Interviewer: The target is signal peptidase I from Nostocaceae.

Its sequence is: MKKSGVLLTIISMLGLLLQSCNNKYKFYWVPSEAMLPTVQVKDKLLVDTSSYYSQAPQRYDLVLFSPTEQLKKEQYTDPFIKRVVGLPGEKIEIKDGKIYINNQPIQENYILNGQKTLVDICPLEYTPYLSKPVIIPSNSYFMLGDNREKSYDSRCWGIVPKSNLIGKVVKILKY

The starting minibinder is: QSFRRFDGPPTEEEIEEYEEELKEFDRLSEKQAKSEEEREEFKQIRKQLQEELDQMKEEYRESQQ

Designer: All structures and binding changes here are computational predictions, not experimental observations.

Interviewer: What does Phe42Thr do in the binder's third helix?

Designer: Phe42 rests against the target's Lys171 and Leu173. Predicted binding is about the same, so the starting design stays. Thr42 hydrogen-bonds to Lys171, the binder shifts, and its Gln32 and Gln48 gain hydrogen bonds while its Gln1 loses one. These gains may offset the missing ring.

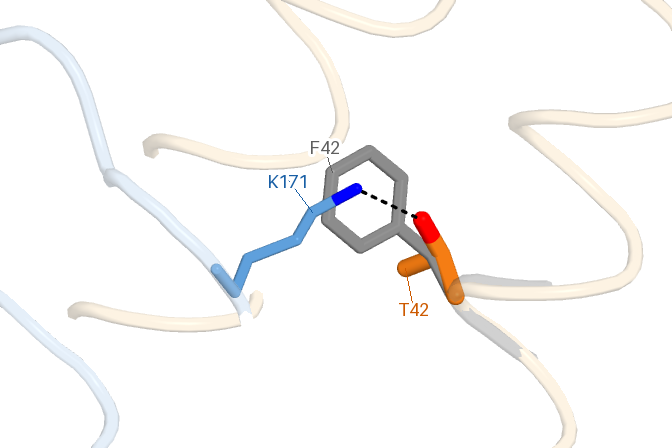
Phe42Thr is shown beside target Lys171, with the old side chain gray, the new one orange and target residues blue. Only one of the repeated predictions is pictured each time, with dashes for its possible hydrogen bonds; the text goes by what most predictions agree on, which may be fewer bonds.

Interviewer: And if that same phenylalanine changes by Phe42Tyr?

Designer: Again the prediction is essentially unchanged, and Phe42 is retained. Tyrosine lies against the same target residues, Lys171 and Leu173, suggesting that its extra hydroxyl is tolerated but adds little.

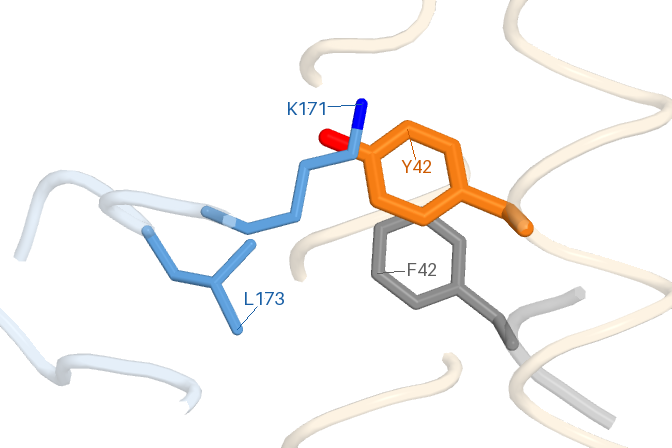
Phe42Tyr is shown with target Lys171 and Leu173.

Interviewer: What about Glu41Arg, next door on the binder?

Designer: Glu41 forms a salt bridge with target Lys171. The variant is predicted to bind more weakly and is dropped. It has no reliable modelled placement, but a positive side chain facing that lysine plausibly turns attraction into repulsion.

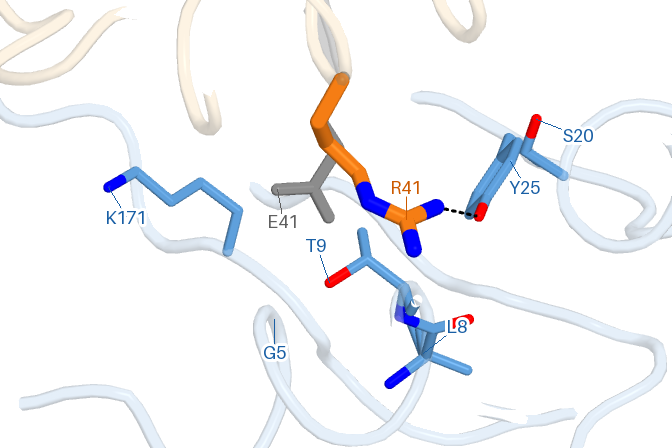
Glu41Arg appears with target residues including Tyr25 and Lys171.

Interviewer: How does the binder fare with Phe3Arg/Phe6Trp/Gln32Asn?

Designer: Phe3 and Phe6, in the first helix, have no consistent target contact, while Gln32, in the second, touches target Leu173. This combination is predicted to bind more tightly and becomes the best design so far.

Asn32 keeps the Leu173 contact and hydrogen-bonds to the backbone of target Lys174. The binder shifts, letting its Lys31 lean on target Tyr175 and bond to that backbone too. Its Arg3 and Trp6 still make no lasting contact. The backbone bonds could explain the gain, but no single mutation can be credited.

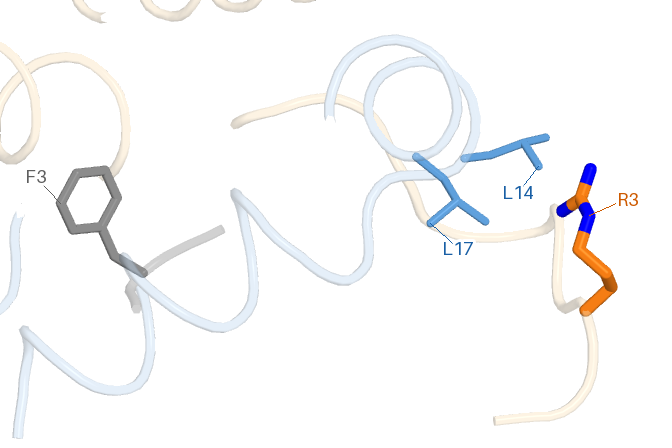
Phe3Arg is shown with target Leu14 and Leu17.

Interviewer: What happens with Phe25Ile in the binder's second helix?

Designer: Phe25 sits against a hydrophobic patch formed by target Phe27, Leu46 and Leu173. With isoleucine, the design is predicted to bind more weakly, so Phe25 stays. The new contacts are uncertain. Isoleucine is also hydrophobic, but its smaller, branched shape probably covers the patch less well than a flat ring.

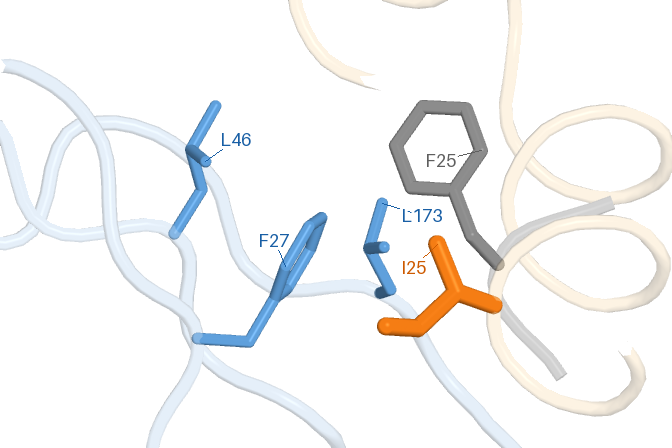
Phe25Ile is drawn among target Phe27, Leu46 and Leu173.

Interviewer: And the binder pair Glu21Lys/Phe25His?

Designer: Glu21, also in the second helix, only grazes target Phe27, while Phe25 covers that same patch. The pair is predicted to bind far more weakly and is set aside. No dependable arrangement emerges. Histidine's polar ring may suit the patch poorly, and the new lysine may repel target Lys44, but their effects cannot be separated.

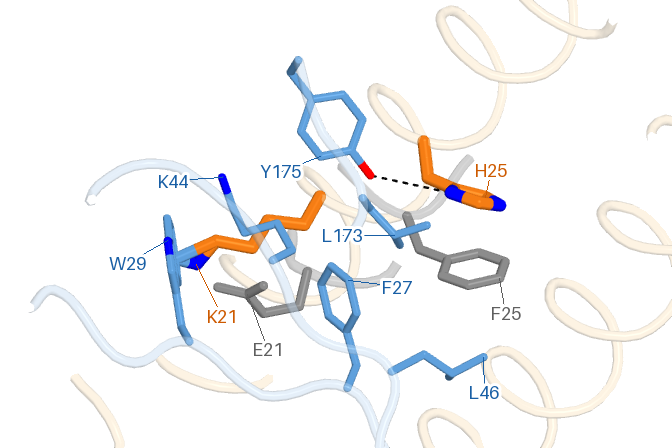
Glu21Lys/Phe25His appears with target residues including Phe27, Lys44, Leu46 and Leu173.

Interviewer: What comes of Ile45Val in the binder's third helix?

Designer: Ile45 contacts target Tyr25 and Leu46. The valine variant is predicted to bind more tightly and is carried forward. Val45 keeps both partners as the binder shifts. Binder Gln48 gains a hydrogen bond to the backbone of target Asn23, while binder Glu52 loses touch with that residue. Having one carbon fewer may let the helix settle more comfortably.

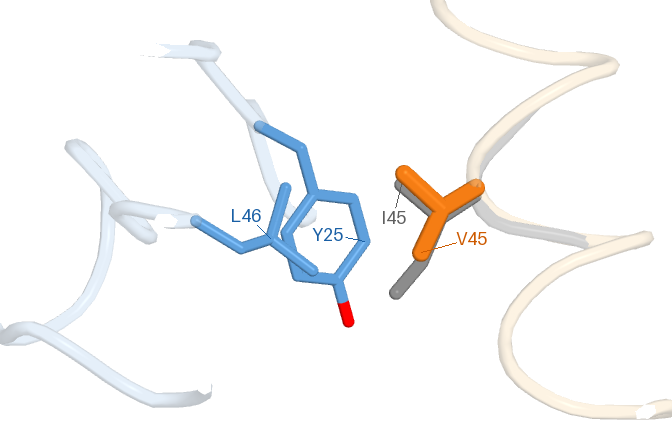
Ile45Val is shown against target Tyr25 and Leu46.

Interviewer: What about Val45Arg at that same position?

Designer: Replacing the valine that meets target Tyr25 and Leu46 gives a design predicted to bind much more weakly, so Val45 remains. The model cannot place this variant with confidence. A long, charged side chain probably fits badly where a compact hydrophobic one sits.

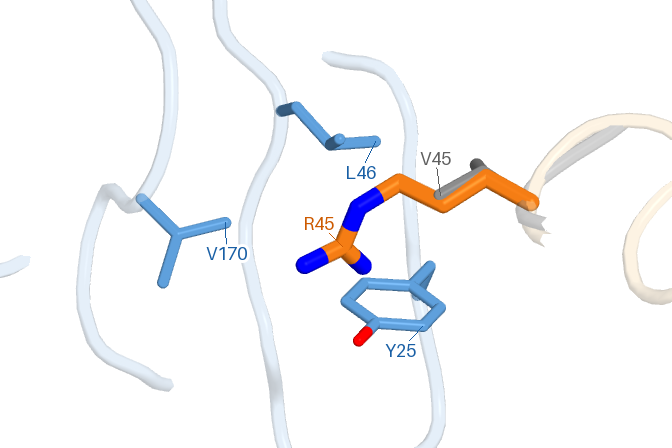
Val45Arg is drawn with target Tyr25, Leu46 and Val170.

Interviewer: How does the binder respond to Gln1Leu/Leu49Val?

Designer: Gln1, at the start of the chain, brushes target Trp29, and Leu49, in the third helix, just reaches target Tyr25. This variant is predicted to bind far more weakly, and neither mutation is kept. Its placement is unresolved, and such light contacts do not explain so large a loss.

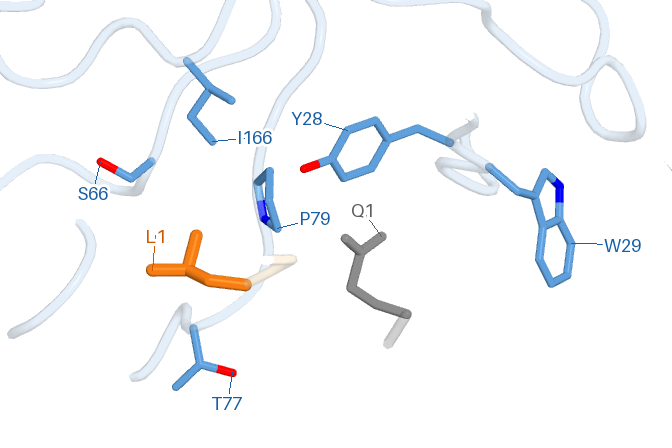
Gln1Leu appears with target residues including Tyr28 and Trp29.

Interviewer: What does Phe25Lys/Arg27Asn/Val45Glu do to the binder?

Designer: In the best design so far, Phe25 contacts target Phe27 and Leu173, Arg27 skims target Tyr175, and Val45 meets target Tyr25 and Leu46. The triple variant is predicted to bind much more weakly and is discarded. There is no trustworthy structure to inspect. Putting charges at two hydrophobic contacts is a likely cause, though Arg27Asn may contribute.

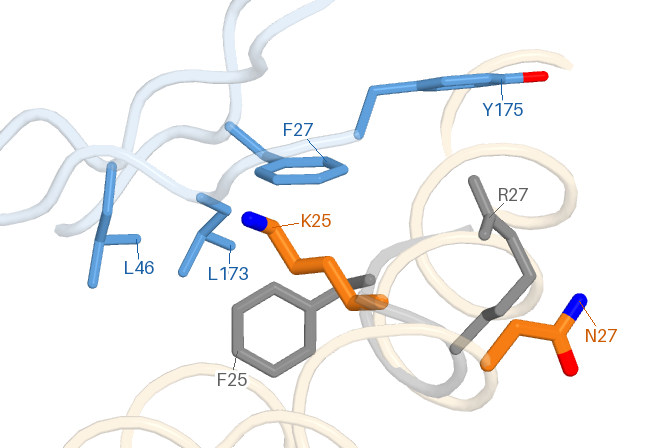
Phe25Lys/Arg27Asn is shown with target Phe27, Leu46, Leu173 and Tyr175.

Interviewer: And Ser2Gly/Glu21Trp?

Designer: Binder Ser2 has no regular partner at this stage, and binder Glu21 now forms a salt bridge with target Lys44. Together the mutations yield a design predicted to bind more tightly, which becomes the best design so far.

Trp21 spreads across target Phe27, Tyr28, Trp29 and Lys44 and hydrogen-bonds to the Phe27 backbone. Binder Gly2 finds no lasting partner, and binder Gln48 loses its bond to target Asn23. Tryptophan's broad ring and hydrogen-bond donor seem well suited to this aromatic strand, although the glycine's share is not isolated.

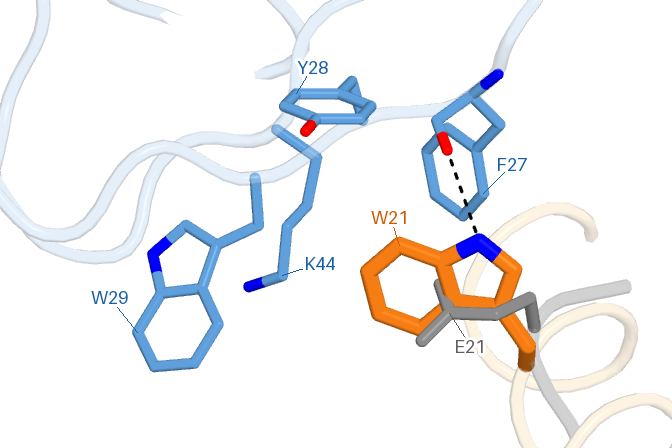
Glu21Trp is drawn beside target Phe27, Tyr28, Trp29 and Lys44.

Interviewer: What follows from Lys31Arg/Gln48Asn in the binder?

Designer: Lys31 lies against target Tyr175 and hydrogen-bonds to its backbone. Gln48 touches target Lys24 and Tyr25, bonding to the latter's backbone. The variant is predicted to bind far more weakly, so both original residues stay. Its contacts cannot be assigned reliably. Both mutations preserve chemical character, but backbone hydrogen bonds need precise geometry, which a bulkier arginine tip or a shorter asparagine might upset.

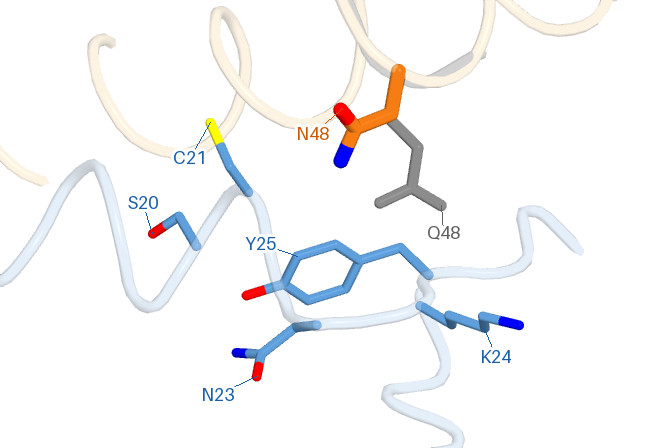
Gln48Asn appears with target residues including Asn23, Lys24 and Tyr25.

Interviewer: What about Leu28Ala in the binder's second helix?

Designer: Leu28 nestles among target Lys44, Leu173 and Tyr175. With this mutation alone, the design is predicted to bind much more weakly, and leucine is retained. No convincing bound arrangement is found. Alanine is probably too short to span those residues, leaving a gap in the interface.

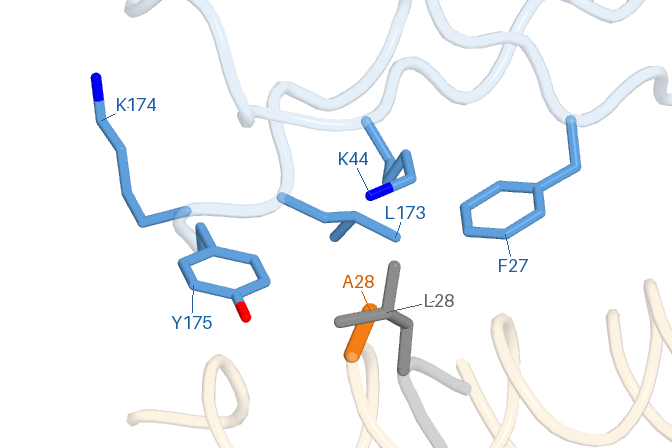
Leu28Ala is shown with target residues including Lys44, Leu173 and Tyr175.

Interviewer: How does Glu41Met turn out?

Designer: Binder Glu41 still has its salt bridge to target Lys171. The methionine variant is predicted to bind more tightly and takes over as the best design so far. Met41 lies against target Tyr25 and Leu46. Binder Glu38 and Phe42 gain packing against target Lys171, and Phe42 also reaches Leu46.

The salt bridge at position 41 thus appears dispensable. A flexible, uncharged side chain can extend the hydrophobic contact, whereas arginine would bring a positive charge close to the lysine.

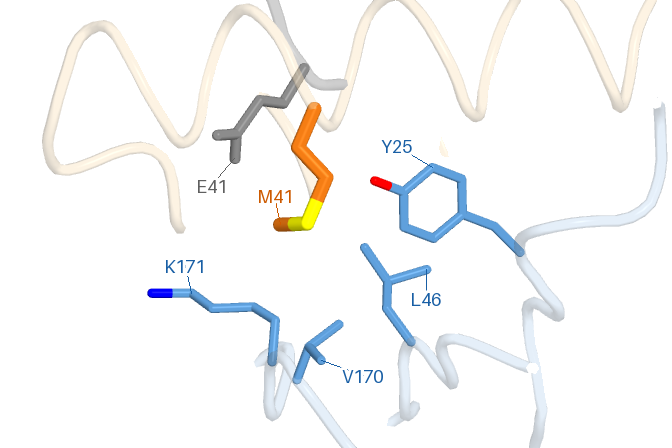
Glu41Met is drawn with target Tyr25, Leu46, Val170 and Lys171.

Interviewer: What does Arg5Asn do in the binder's first helix?

Designer: Arg5 has no persistent contact with the target. Predicted binding stays about level, and the mutation is not adopted. Asn5 finds no partner either, which probably explains the indifference.

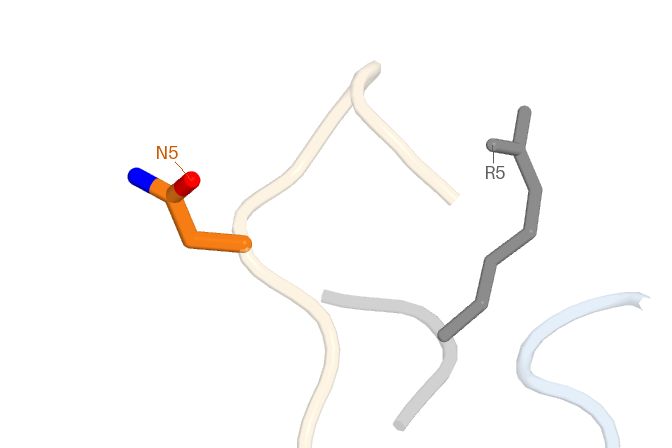
Arg5Asn is shown with no target residue near enough to draw.

Interviewer: And its neighbour, Arg4Tyr?

Designer: Binder Arg4 likewise lacks a steady partner. The variant is predicted to bind about as tightly as the best design so far, which stays in place. The binder shifts and its Tyr4 grazes target Ser4, apparently too lightly to matter.

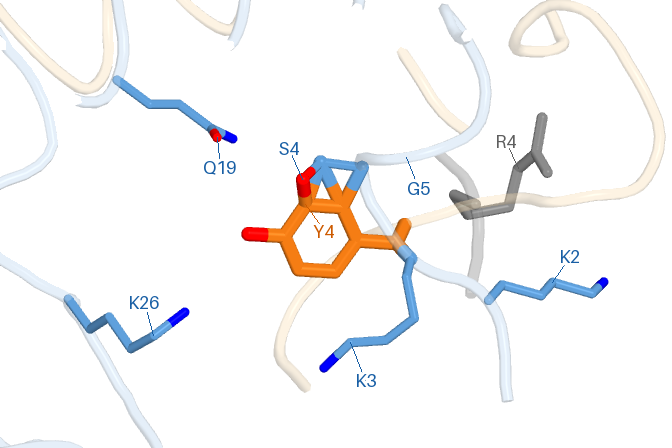
Arg4Tyr appears with target residues including Lys3, Ser4 and Gly5.

Interviewer: What if they are combined as Arg4Tyr/Arg5Asn?

Designer: Replacing both unengaged arginines leaves predicted binding much the same, so the pair is not carried forward. The binder moves, but neither new residue holds a target contact, suggesting that both lie outside the working interface.

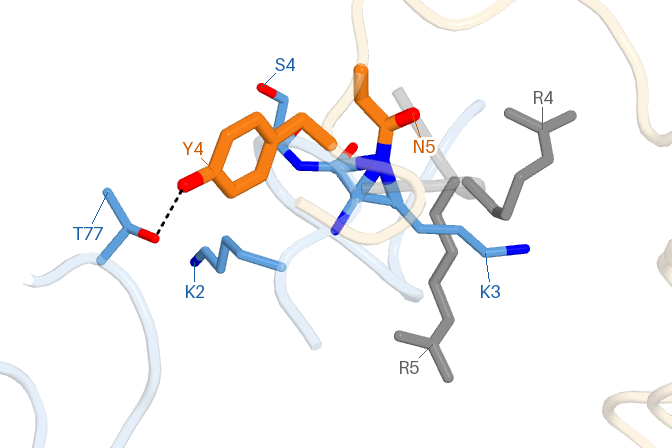
Arg4Tyr/Arg5Asn is shown with target Lys2, Lys3, Ser4 and Thr77.

Interviewer: Which design is best overall?

Designer: The one carrying Ser2Gly/Phe3Arg/Phe6Trp/Glu21Trp/Gln32Asn/Glu41Met/Ile45Val. It is predicted to bind far more tightly than the starting design, and its interface is modelled with confidence.

Its sequence is: QGRRRWDGPPTEEEIEEYEEWLKEFDRLSEKNAKSEEEREMFKQVRKQLQEELDQMKEEYRESQQ

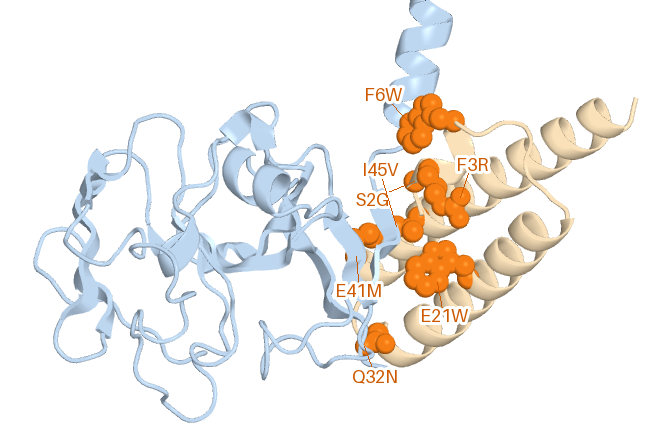
The whole final complex shows the target in pale blue, the binder in pale orange and the side chains that differ from the start as orange spheres.

Interviewer: What does this target want from a binder?

Designer: The predictions favor hydrophobic coverage of the target's strands by the binder's second and third helices. On the second, that means an aromatic Phe25 against target Phe27 and Leu173, and the full reach of Leu28 toward target Lys44, Leu173 and Tyr175. Binder Trp21 extends this surface, though its benefit is seen only alongside another mutation. On the third, they favor a flexible, nonpolar Met41 and a compact Val45 against target Tyr25 and Leu46. Binder position 42 is more forgiving, accepting phenylalanine, tyrosine or threonine in the starting design.

Around that core, the favored design hydrogen-bonds to the target's backbone through its own Lys31, Asn32 and Gln48. Its acidic Glu24 and Glu38 pair with target Lys44 and Lys171, respectively.

The predictions argue against arginine at binder positions 41 or 45, isoleucine at 25 and alanine at 28. Combined mutations also suggest caution with polar residues at 25, with changing 1 and 49 together, and with even conservative swaps at 31 and 48. The mutations at binder positions 4 and 5 make little predicted difference.